# Editing a minibinder against a Fic-like C-terminal domain

The surface this binder covers takes in both ends of the target chain, a short helix with the loop after it, and a helix bearing two tyrosines. The target is the Filamentation induced by cAMP protein Fic-like C-terminal domain-containing protein from Gammaproteobacteria, possibly just one domain of it. The 93-residue binder meets it mainly with helices 1 and 3.

Target sequence: MLTACRTPKKSSEIQDISGIKHRETFQRNYLDYLLKEDLLARTIPEKPKSPMQRYQTTAKGQQLLQGI

Starting binder: SSFLVRQVYQFGARLIEMGRRRAEKMSDEKEIERLRRELKRRLINLVNRFIREGLIKSSEEMREVKEALLIPLLPVSNALREVIEEKRRRRNQ

A model of the two together, with the target as the first chain:
């Protein structure tokens, strides 16, 4: 997820990486967590529900990847 | 390749949700902490099984599997901590 989002991705693209077909399960367990922890960031934070919304790995998320 | 990565994410989501449900029924925070450690162990054991059985075919797939392990390990901890904090708030009302 974090590696793929080095380039901005739609939530559906990130969900596809996880293989979780139930959107609410994916959002609750992964997307919301990654946003809350500042590991991903919205590209359009002022419009949370925008159809143009994408998600990009933060500097914090990149540091986490480098630690493995 | 991506099949193994998906297995880790899917298992991770099941562990997070099961852990939250079980922790909500627990009153002892030390019991909840033991649950947290056990769920993390189960997730790590899945990835160790993939390695032991030779299922990971490339260094790229290994990196993706390691990332897939890392991401749910933190939510397992945070989900159970949130249950503990919610129980504390309810006792203080």
């Amino acid at each position: 997820m974090l590696t793929a989002c080095r380039t901005p991705k739609k939530s559906s693209e990130i969900q596809d990486i996880s293989g979780i077909k139930h959107r609410e399960t994916f959002q609750r367990n992964y997307l919301d967590y990654l946003l809350k922890e500042d590991l991903l960031a919205r590209t359009i934070p002022e419009k949370p529900k925008s159809p143009m919304q994408r998600y990009q790995t933060t500097a914090k998320g990149q540091q986490l990847l480098q630690g493995i | 390749s991506s099949f193994l990565v998906r297995q880790v994410y899917q298992f991770g989501a099941r562990l997070i949700e099961m852990g939250r449900r079980r922790a909500e029924k627990m009153s002892d925070e030390k019991e909840i902490e033991r649950l947290r450690r056990e769920l993390k162990r189960r997730l790590i054991n899945l990835v160790n099984r993939f390695i032991r059985e030779g299922l990971i075919k490339s260094s790229e797939e290994m990196r993706e599997v390691k990332e897939a392990l890392l991401i749910p390990l933190l939510p397992v901890s945070n989900a159970l901590r949130e249950v503990i904090e919610e129980k504390r708030r309810r006792r203080n009302q």

All structures and binding changes here are computed, and none is confirmed by measurement. Each variant is made from the best design so far and compared with it, and edits always refer to the binder.

## Q10M and P72L

Q: I'm deciding whether to order the Q10M, P72L variant. Does it bind better or worse than the starting design?

A: Far worse; predicted binding drops sharply. Binder Q10 originally hydrogen-bonds to the backbone of target G19, and binder P72 rests against target Y30. The variant has no reliable modelled placement, and this pair alone cannot show which edit is responsible. Neither is kept.

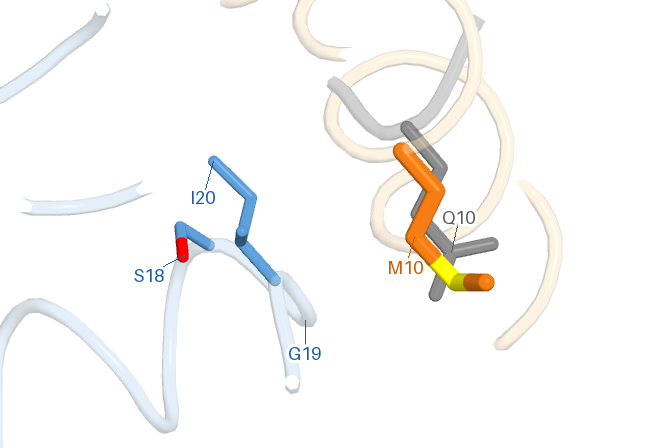
Q10M near target S18, G19 and I20, with the old side chain gray, the new one orange and target residues blue. Each close-up shows one of several predicted models, with close polar atoms joined by dashes; the text counts only contacts that most of the models share.

## E67Q

Q: Does E67Q compromise recognition of the target?

A: Yes, predicted recognition is severely compromised. Binder E67, on helix 3, hydrogen-bonds to the backbone of target M1, L2 and T3, and to the T3 side chain. With glutamine, no dependable complex emerges. Backbone NH groups at the start of a helix favor a negative charge, which the similarly sized amide lacks, a likely reason for the loss. E67 stays.

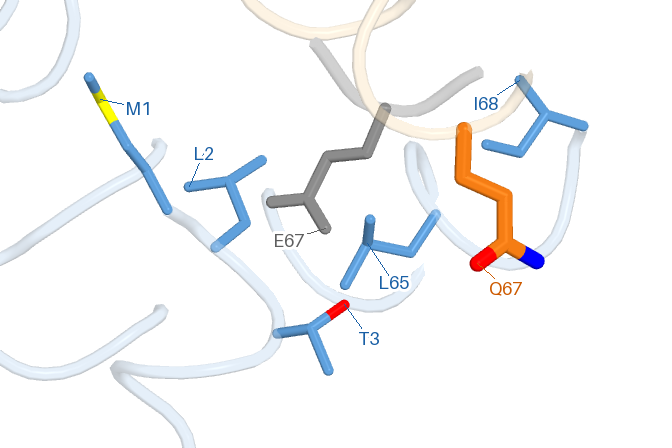
E67Q laid onto the earlier design's pose, beside target M1, L2 and T3.

## P72N

Q: Is binding impaired by P72N?

A: Not at all; it is predicted to be enhanced. The helix 3 proline only leans on target Y30, whereas asparagine keeps that contact and adds a hydrogen bond. This polar partner for the tyrosine plausibly explains the gain, although helix 1 contacts also shift. P72N is carried forward.

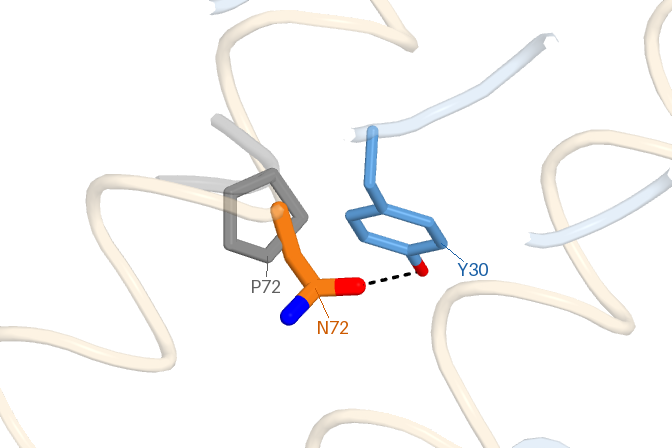
P72N beside target Y30.

## Q10M

Q: Would Q10M likely compromise the binder's hold on the target?

A: Unlikely; the predicted hold stays about the same. Methionine gives up the helix 1 glutamine's hydrogen bond to target G19 and only grazes target S18 and G19, so that bond appears dispensable. This points to P72L as the trouble in the earlier pair, though leucine is never tried alone. Q10 stays.

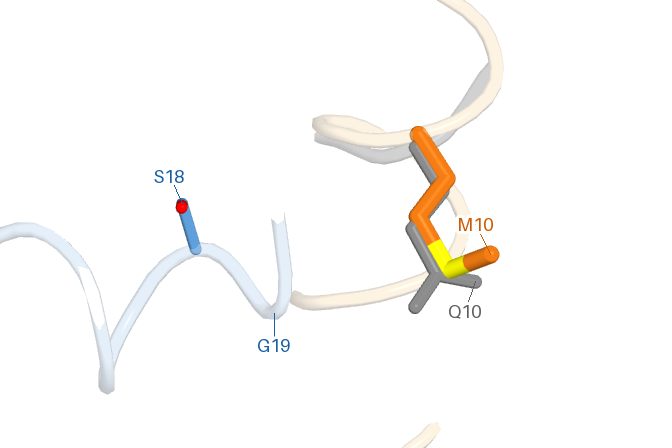
Q10M beside target S18 and G19.

## E67L

Q: What is the effect of E67L on binding?

A: Negative, and strongly so in the prediction. Leucine lies against target L64 and L65 but cannot make glutamate's hydrogen bonds to target M1, L2 and T3. Nonpolar contact seems a poor substitute for them, and the edit is dropped.

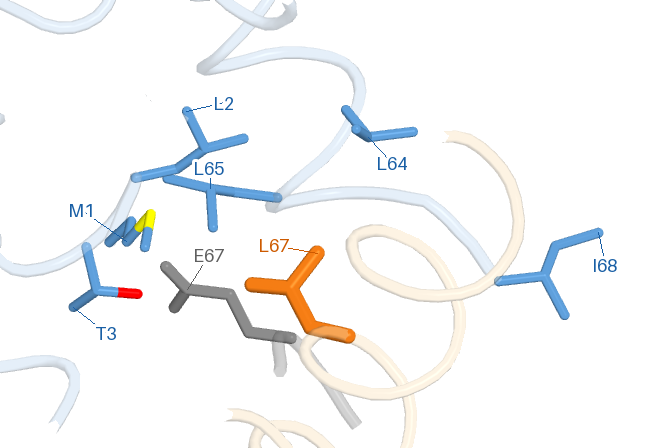
E67L among target M1, L2, T3, L64 and L65.

## R63F and S77E

Q: Can you tell me whether R63F with S77E improves or worsens binding?

A: The pair improves predicted binding. Binder R63, on helix 3, sits near the like charge of the target's R6, while phenylalanine settles against the nonpolar target L65 and I68. Binder position 77 has no lasting target contact as serine or glutamate. The ring offers the more visible explanation, but the pair does not separate the two effects. Both edits are carried forward.

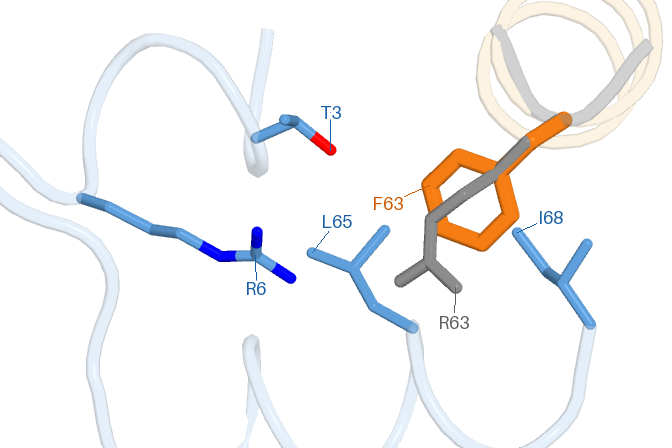
R63F near target R6, L65 and I68.

## F63K

Q: Before I order F63K, does it bind better or worse than the best design so far?

A: Neither; predicted binding is about the same. Lysine loses the ring's contact with target L65 and only brushes target I68, while binder I71 gains contact with target L34. The ring therefore seems optional, but F63 stays.

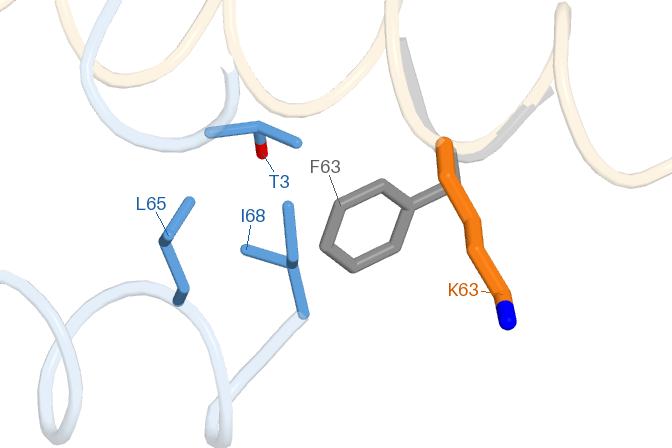
F63K near target L65 and I68.

## F63I

Q: Does F63I compromise recognition of the target?

A: Yes, predicted recognition suffers. Isoleucine also loses target L65 and scarcely reaches target I68. Lysine does the same without penalty, so the contacts do not explain the difference. Isoleucine's branching near the backbone may suit this helical position less well. The edit is dropped.

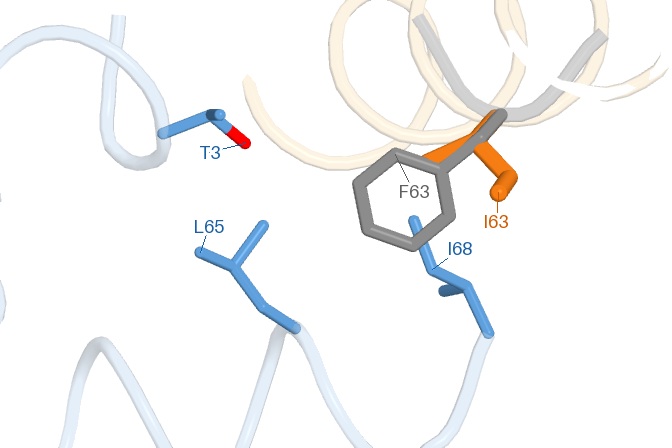
F63I near target L65 and I68.

## I16L

Q: Is binding impaired by I16L?

A: Yes, it is predicted to be impaired. Both side chains touch target N29 from helix 1, but nearby contacts rearrange. Binder Y9 trades its backbone hydrogen bond to target Y30 for a bond to target M1, and binder R20 loses its bond to target Y33. Side-chain shape may matter here, though the contacts give no clear cause. I16 stays.

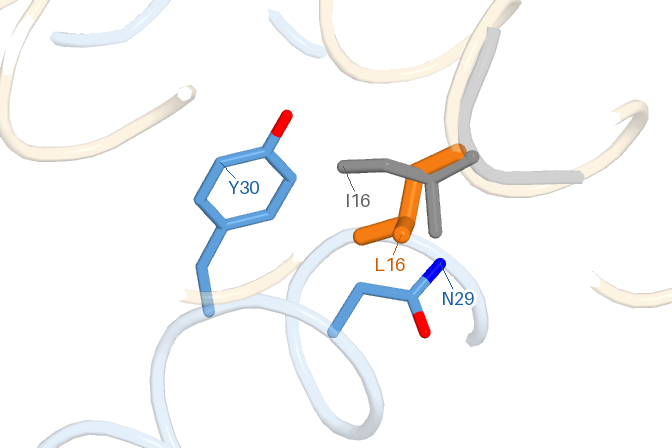
I16L beside target N29 and Y30.

## Y9K and E67R

Q: Would Y9K with E67R likely compromise the binder's hold?

A: Yes, the predicted hold is far weaker, and the variant cannot be placed with confidence. Y9K removes a helix 1 ring that lies against target M1, S18, I20 and Y30. E67R reverses the charge facing the target's N-terminal backbone. The other edits at 67 suggest this could suffice, leaving the effect of Y9K unknown. Neither is kept.

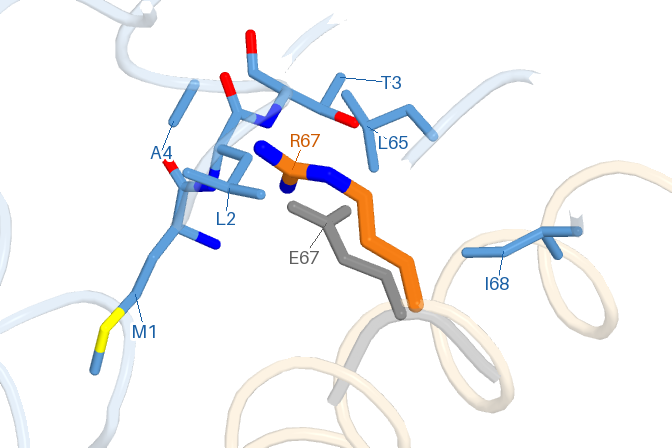
E67R laid onto the earlier design's pose, beside target M1, L2 and T3.

## E67M

Q: What does E67M do to binding?

A: Negative, by a large predicted margin. Methionine reaches target L65 and I68 but forfeits the hydrogen bonds to target M1, L2 and T3. Length and flexibility apparently cannot replace the carboxylate, so E67 stays.

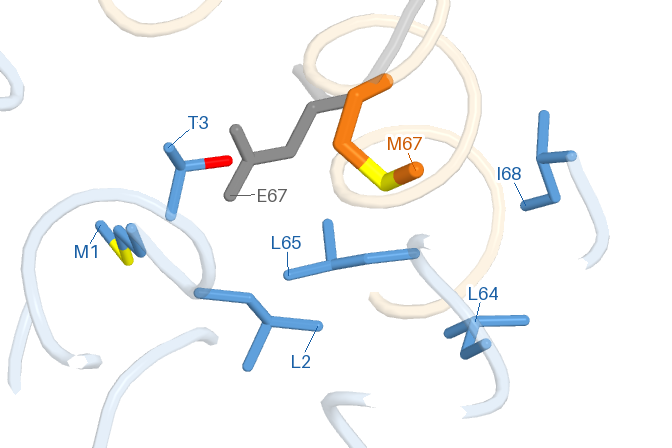
E67M among target M1, L2, T3, L65 and I68.

## A13S and F63R

Q: Does A13S with F63R improve or worsen binding?

A: Neither; the prediction looks neutral. On helix 1, serine keeps alanine's contact with target I20 and its backbone hydrogen bond to target Y30, and also nestles against that tyrosine. Arginine at 63 loses target L65 and only skims target I68. Unless the edits offset each other, both are tolerated, which cautions against crediting the earlier gain to R63F alone. Neither is kept.

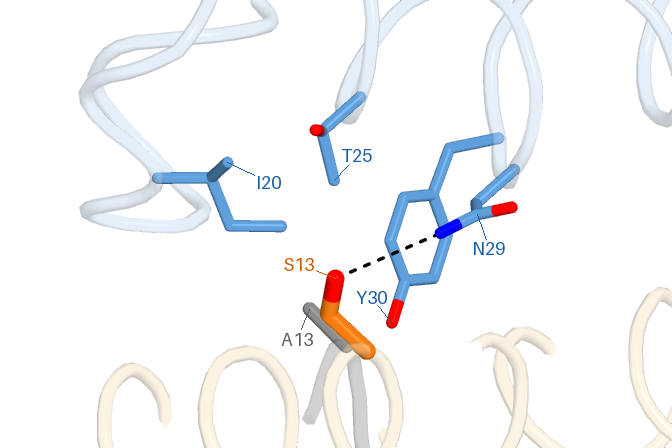
A13S near target I20, N29 and Y30.

## E17D

Q: I'm weighing an order for E17D. Does it bind better or worse than the best design so far?

A: Neither; it is predicted to bind about as well. The shorter acid on helix 1 keeps the hydrogen bond to target N29 but loses the salt bridge to target R28. That bridge seems to contribute little. E17 stays.

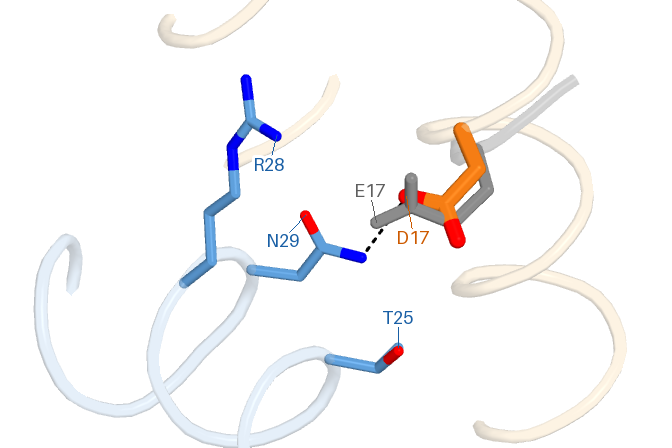
E17D near target T25, R28 and N29.

## N72D

Q: Does N72D compromise recognition of the target?

A: Yes, predicted recognition is badly compromised. Asparagine touches and hydrogen-bonds to target Y30, whereas aspartate yields no trustworthy arrangement of the two chains. The side chains are nearly the same size, so the likely cost is a charge in a partly nonpolar site, or the loss of a hydrogen-bond donor. N72 stays.

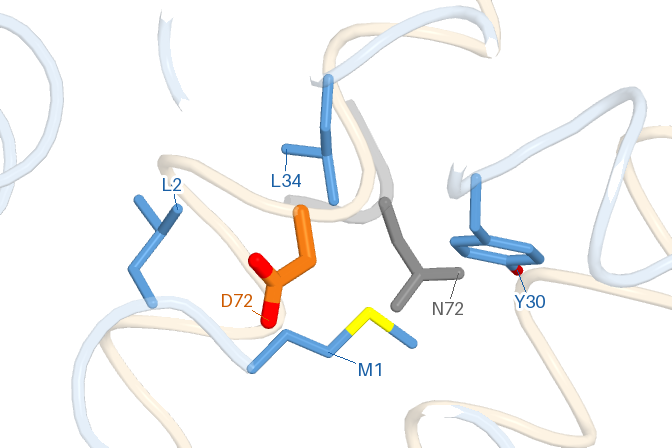
N72D laid onto the earlier design's pose, near target M1, L2, Y30 and L34.

## P75A

Q: Is binding impaired by P75A?

A: Not at all; the prediction is that it is enhanced. Proline touches target N29 and Y33, while alanine sits against target Y30. Binder Y9 and E17 gain hydrogen bonds to target M1 and T25, but they also do so with I16L, so those bonds alone cannot explain the gain. A small, helix-friendly residue may let helix 3 seat better. P75A is carried forward.

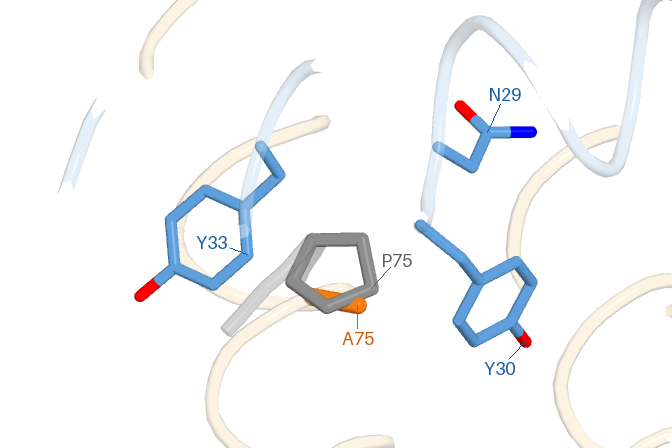
P75A near target N29, Y30 and Y33.

## A75M

Q: Would A75M likely compromise the binder's hold on the target?

A: Yes, the predicted hold weakens. Where alanine meets only target Y30, methionine also reaches target N29, Y33 and L34. However, binder E17 and N78 lose their hydrogen bonds to target T25 and K36. The extra bulk may nudge the helices out of place. A75 stays.

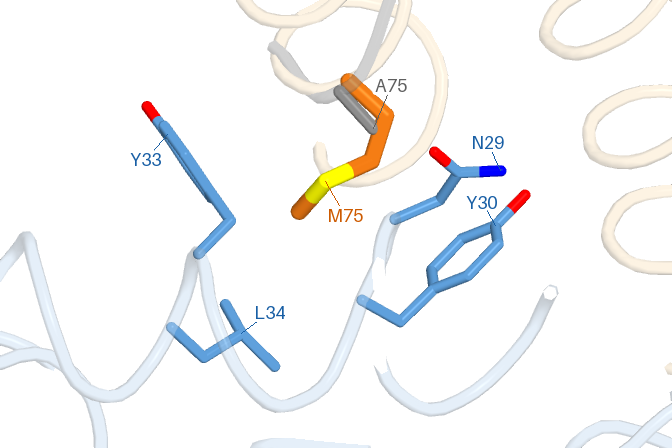
A75M among target N29, Y30, Y33 and L34.

## The final design

The overall best design carries R63F, P72N, P75A and S77E. It is predicted to bind far better than the start, with a confidently modelled interface.

Final binder: SSFLVRQVYQFGARLIEMGRRRAEKMSDEKEIERLRRELKRRLINLVNRFIREGLIKSSEEMFEVKEALLINLLAVENALREVIEEKRRRRNQ

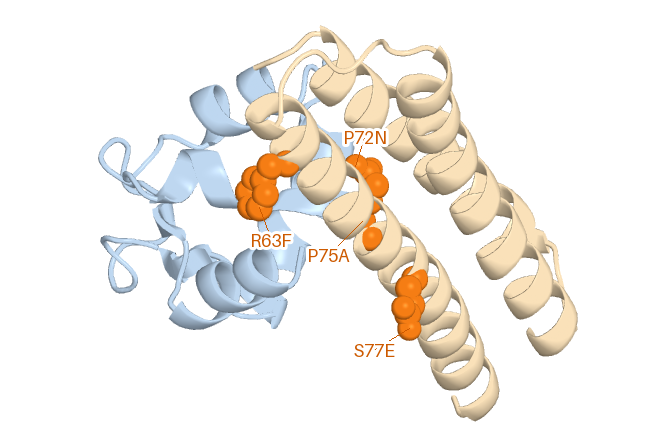
The final complex, with the target pale blue, the binder pale orange and the side chains that differ from the start as orange spheres.

## What this target wants

The predictions most clearly favor glutamate at binder position 67, facing the backbone of target M1, L2 and T3. Around target Y30, they favor a neutral hydrogen-bonding asparagine at binder 72 and a small alanine at 75. Binder I16 is preferred to leucine against target N29.

Binder Y9, L70, I71 and L74 supply aromatic and nonpolar contact in the model, though none is edited alone. Binder positions 10, 17 and 63 are more forgiving, accepting methionine, aspartate and lysine respectively. The contribution of S77E remains unresolved.

The predictions argue against removing the carboxylate at binder 67, placing an acid at 72, adding bulk at 75 or using isoleucine at 63, and they cast doubt on leucine at 72.